Antibody variants against a muconolactone isomerase domain-containing protein

The target was a muconolactone isomerase domain-containing protein from an Actinomycetes bacterium.

Target (residues unprefixed): MLFHVDARIPEGVDITPLLADEVAAVAELRRIGFIEQLFRRPDGSGAYLIVESESEATAQDTLDALPFPRAGLMVMYVTAIERM

Starting Fv (heavy chain H:, light chain L:, each numbered sequentially): VH: DVQLQESGPSLVKPSQTLSLTCSVTGDTSRVIFGSWIRKFPGNRLEYMGFVLGETNSAYNPSLKSRISITRDTSKNQYYLDLNSVTTEDTATYYCANLSLEYWGQGTLVTVSA VL: DIVLTQSPATLSVTPGNSVSLSCRASQSVKNRLHWYQQKSHESPRLLIKYADELESGIPSRFSGSGSGTDFTLSINSVETEDFGMYFCQQAKLSSTTFGGGTKLEIK

All structures were computed, and every statement about binding rests on prediction rather than measurement.

Step 1 combined H:I32T and H:N97H. In the starting template, H:I32 rested against D21 and P67, and H:N97 hydrogen-bonded to E28. In the presence of both mutations, predicted binding appeared diminished. No reliable pose emerged, and neither mutation could be blamed individually.

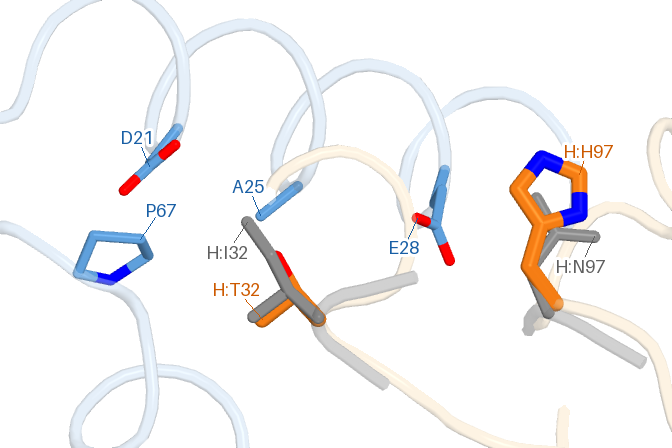
H:I32T and H:N97H near D21, A25, E28 and P67, with old side chains gray, new ones orange and target residues blue. Each close-up shows one of several predicted models, with close polar atoms joined by dashes; the description keeps to bonds found in a majority of the models.

Step 2 made L:L93Q, replacing a CDR-L3 leucine that lay against target I32 and F34 and shared a backbone hydrogen bond with I32. The modelled complex stayed about as strong, and the template was kept. Glutamine only grazed I32 and E52, and CDR-H3 lost contacts with E28 and R31. New light-chain hydrogen bonds to the G33 and E36 backbone may have compensated.

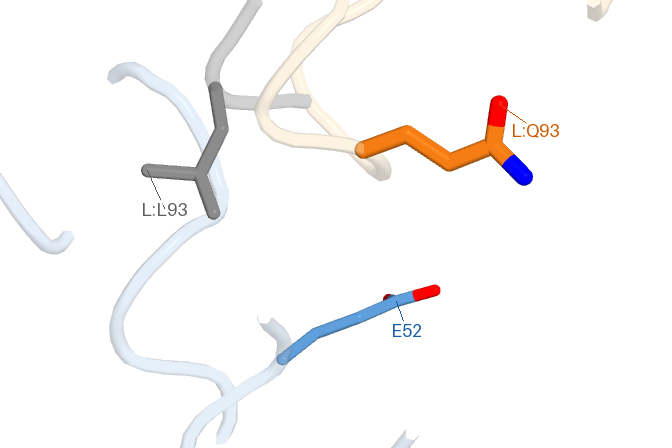
L:L93Q near E52, with the old binder overlaid on the new pose.

Step 3 tested H:N97H alone, at the CDR-H3 asparagine bonded to E28. The predicted consequence for complex formation was a loss. Again no dependable pose was found, so this mutation sufficed to impair the design. The bulkier ring probably could not reproduce the amide's fit against E28.

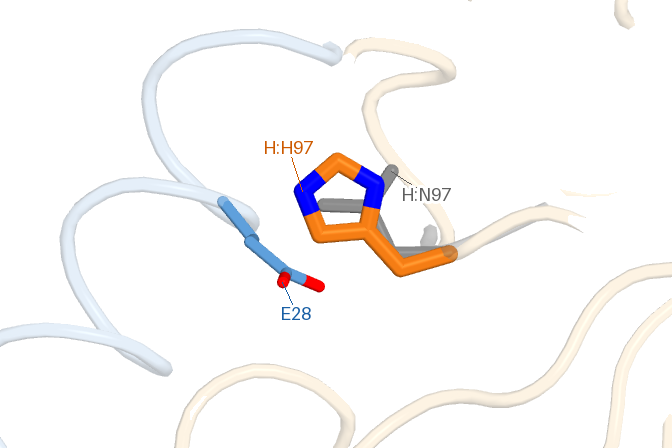
H:N97H beside E28.

Step 4 made H:E101Q, neutralizing a CDR-H3 glutamate that formed a salt bridge with R31. With it introduced, predicted affinity held steady, and the template stood. Glutamine scarcely reached R31, suggesting that this particular bridge contributed little.

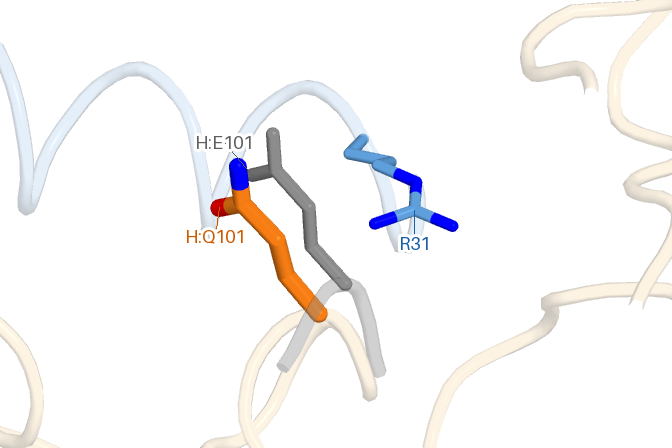
H:E101Q beside R31.

Step 5 paired L:K92S with L:L93F. The lysine had brushed target I32 and E52, while the leucine lay against I32 and F34. In their presence, predicted binding appeared enhanced, and this design became the template. L:F93 kept the leucine's contacts and also reached T58, L:S92 only grazed I32, and L:H34 gained a hydrogen bond to R31. The aromatic ring plausibly filled the hydrophobic patch better, although the serine may have contributed.

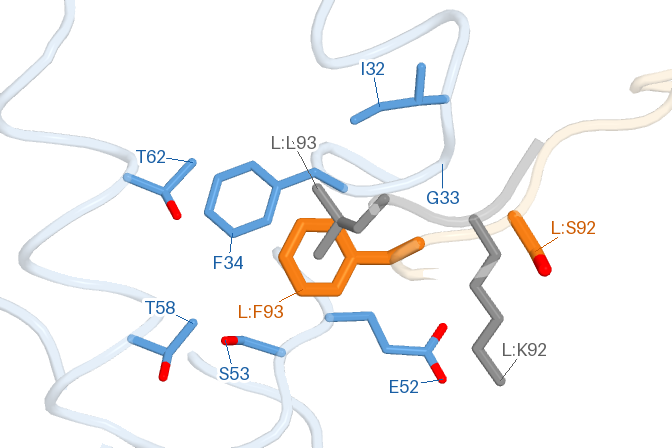
L:K92S and L:L93F near target I32, G33, F34, E52, S53, T58 and T62.

Step 6 combined H:L52Q and H:S99E. H:L52 in CDR-H2 leaned on T62, and H:S99 in CDR-H3 hydrogen-bonded to E28 and R31. Owing to the pair, the modelled complex weakened greatly, leaving no credible pose. Glutamate may have been repelled by E28, but the loss of leucine's nonpolar contact could also have mattered.

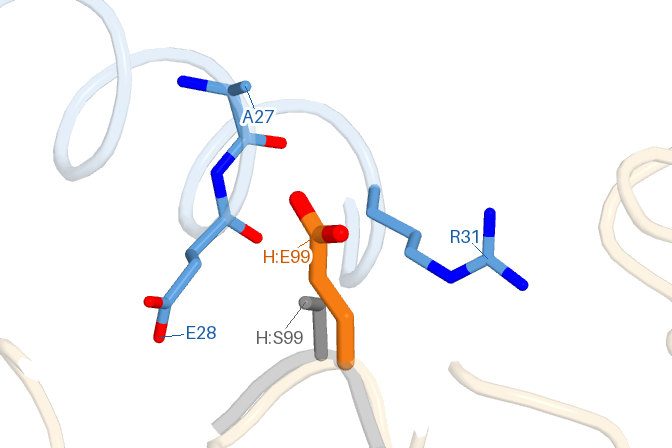
H:S99E near A27, E28 and R31.

Step 7 made H:V31R at a CDR-H1 position without stable target contact. The predicted effect on the complex was a loss. Arginine only skimmed D21, and H:F50 gained contact with target I32. These contacts did not explain the decline.

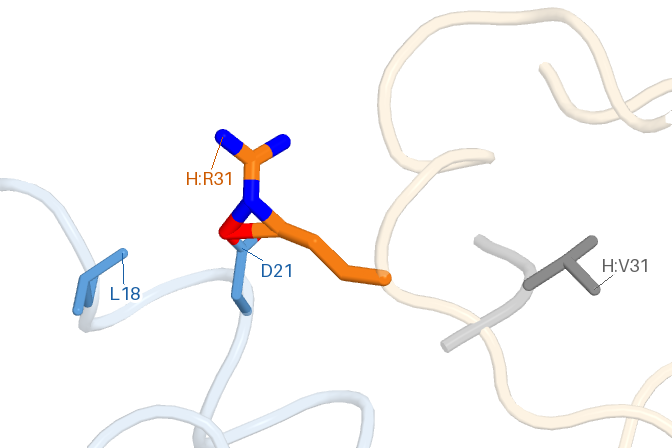
H:V31R near L18 and D21, with the old binder overlaid on the new pose.

Step 8 made H:L98G. This CDR-H3 leucine nestled against E28 and target I32, its backbone hydrogen-bonding to E28. With glycine introduced, predicted affinity fell. The backbone bond survived, but the side-chain packing vanished and neighbouring contacts shifted, with H:F33 leaving A25 and meeting target I32. That rearrangement apparently could not replace the leucine's bulk.

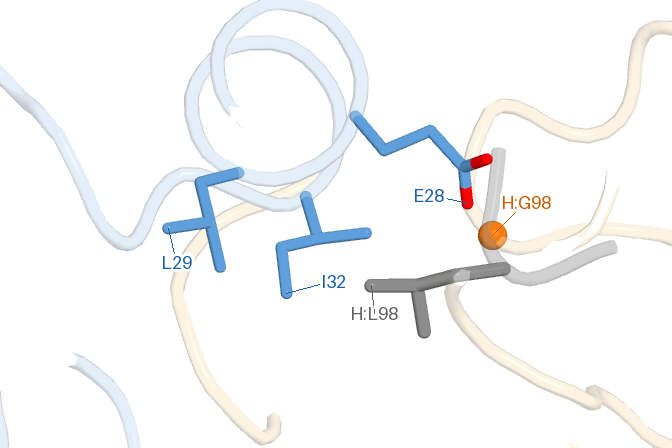
H:L98G near target E28, L29 and I32.

Step 9 combined H:F33Y and H:S99L. H:F33 in CDR-H1 sat against A25, E28, L29 and A65, while H:S99 bonded to E28 and R31. In the presence of both mutations, predicted binding appeared sharply diminished, and no pose was trustworthy. An added hydroxyl may have suited the largely nonpolar site poorly, or leucine may have crowded the serine's place while removing its side-chain hydrogen bond.

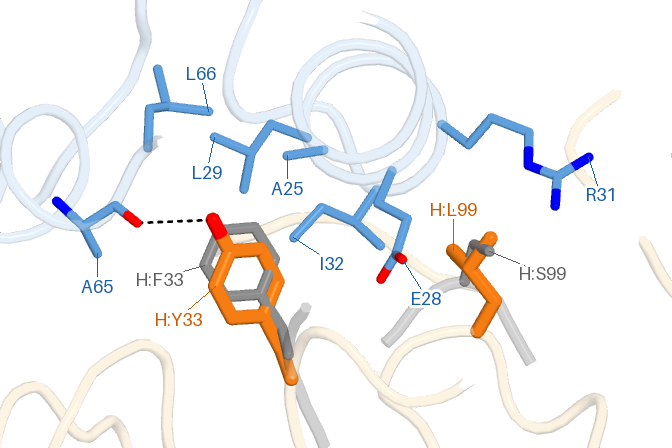
H:F33Y and H:S99L near target A25, E28, L29, R31, I32, A65 and L66.

Step 10 made H:G53L and H:A58K in CDR-H2. The glycine had marginal contact with A65, and the alanine had no lasting contact. Owing to these mutations, the modelled complex strengthened, and both entered the template. H:L53 packed against A65 and R70, H:K58 formed a salt bridge with E54, and H:L52 also reached A65. Added nonpolar surface, charge pairing or both probably helped.

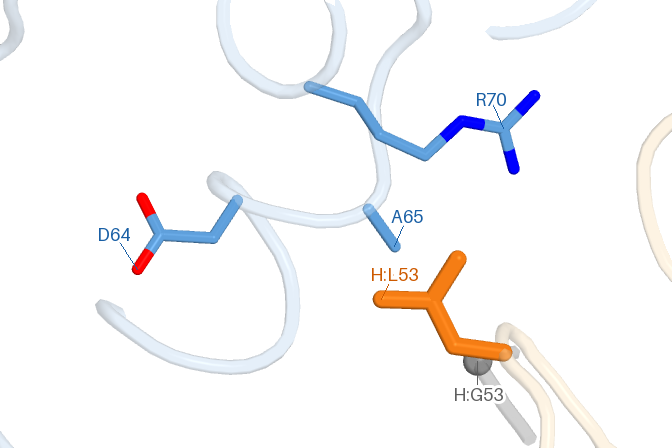
H:G53L near D64, A65 and R70.

Step 11 made H:S29R, replacing a CDR-H1 serine that lightly touched D21 and A24. The prediction for complex formation showed little difference, so the template was retained. Arginine did form a salt bridge with D21, but the cost of ordering and desolvating it may have cancelled the benefit.

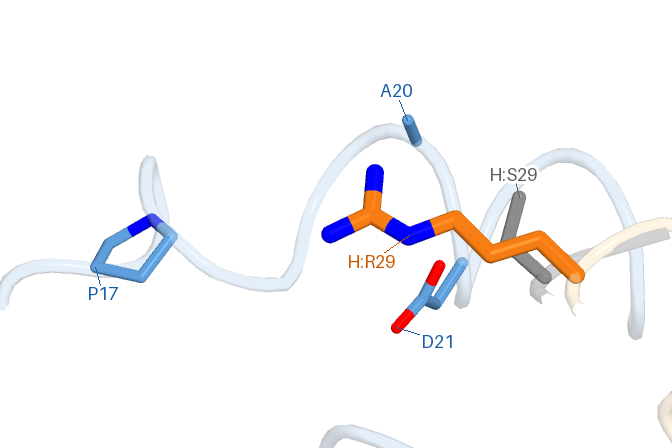
H:S29R near P17, A20 and D21.

Step 12 combined H:R30L and H:L98Q. The CDR-H1 arginine had grazed E28, and the leucine lay against E28 and target I32. With both introduced, predicted affinity fell steeply, and no convincing pose remained. Losing hydrophobic packing at H:98 would agree with step 8, though removing a positive charge near E28 might also have hurt.

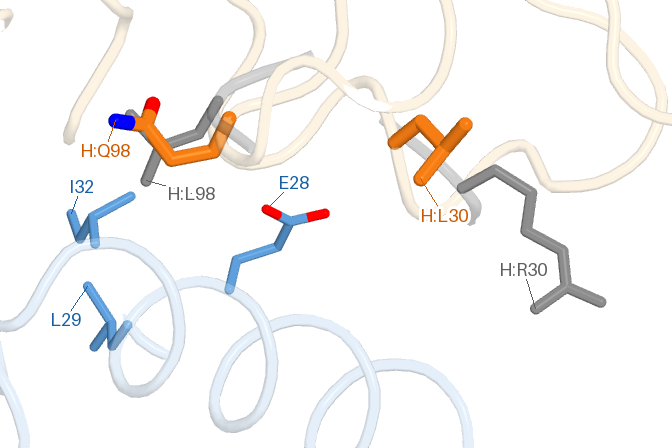
H:R30L and H:L98Q near target E28, L29 and I32.

Step 13 made H:E101D, shortening the glutamate paired with R31. In its presence, predicted binding appeared enhanced, and the mutation joined the template. Aspartate kept the salt bridge, so the contacts alone did not explain the gain. Since glutamine had matched glutamate, the shorter side chain may have mattered more than charge alone.

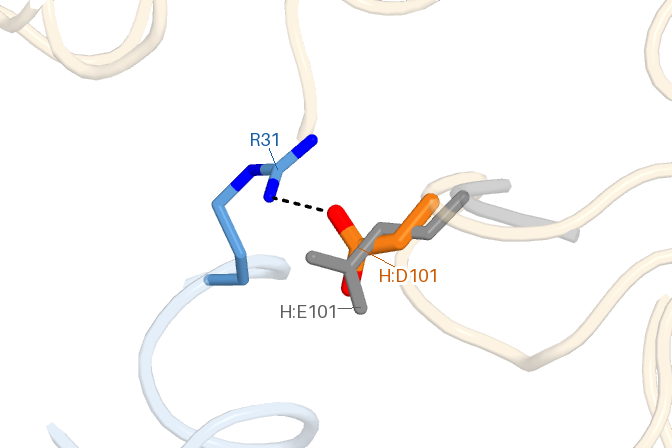
H:E101D beside R31.

Step 14 made H:T55V at a CDR-H2 residue with no persistent target contact. The modelled complex stayed about as strong, and the template was unchanged. Valine likewise made no steady contact, and although H:N56 lost its hydrogen bond to the D61 backbone, this apparently cost little.

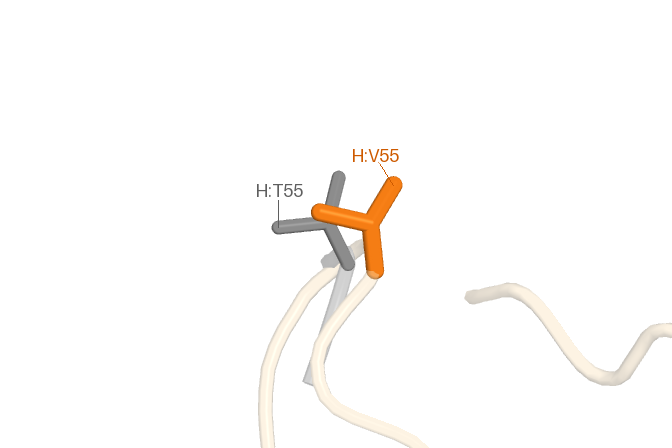
H:T55V, with no target residue close enough to be drawn.

Step 15 paired L:R32S with L:Y50I. L:R32 in CDR-L1 rested on G33, and L:Y50 in CDR-L2 lay against R31 and hydrogen-bonded to its backbone. The predicted consequence for the complex was a loss. Both replacements merely brushed R31, and the bond from H:N56 to D61 disappeared. The smaller side chains probably left R31 and G33 less well covered, though their separate effects were unresolved.

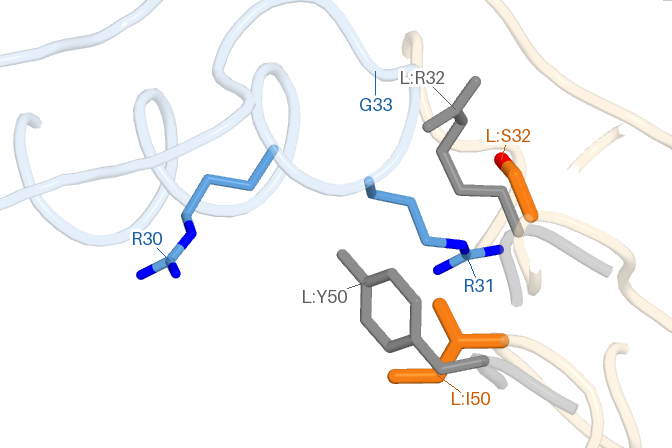
L:R32S and L:Y50I near R30, R31 and G33.

The best design came from step 13 and carried L:K92S, L:L93F, H:G53L, H:A58K and H:E101D. It had a confidently modelled interface and was predicted to bind far better than the start.

Final Fv: VH: DVQLQESGPSLVKPSQTLSLTCSVTGDTSRVIFGSWIRKFPGNRLEYMGFVLLETNSKYNPSLKSRISITRDTSKNQYYLDLNSVTTEDTATYYCANLSLDYWGQGTLVTVSA VL: DIVLTQSPATLSVTPGNSVSLSCRASQSVKNRLHWYQQKSHESPRLLIKYADELESGIPSRFSGSGSGTDFTLSINSVETEDFGMYFCQQASFSSTTFGGGTKLEIK

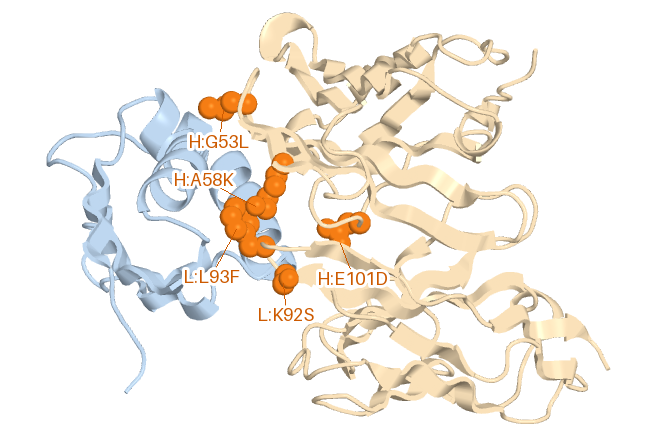
The final complex, with the target pale blue, the binder pale orange and mutated side chains as orange spheres.

Overall, the predictions favored a binder centred on the target helix bearing E28, R31 and I32. E28 was best served by compact hydrogen-bonding residues, H:N97 and H:S99, and R31 by H:D101 and L:Y50. Target I32 and nearby nonpolar surfaces suited hydrophobic side chains at H:98, H:33 and L:93. At the edge, leucine at H:53 and lysine at H:58 were favored together, meeting A65, R70 and E54. The predictions argued against histidine at H:97, glycine at H:98 and arginine at H:31. Less certainly, because the mutations came in pairs, they disfavored enlarging H:S99, making H:F33 or H:L98 more polar, and shrinking L:R32 and L:Y50. An added salt bridge to D21 brought no predicted benefit.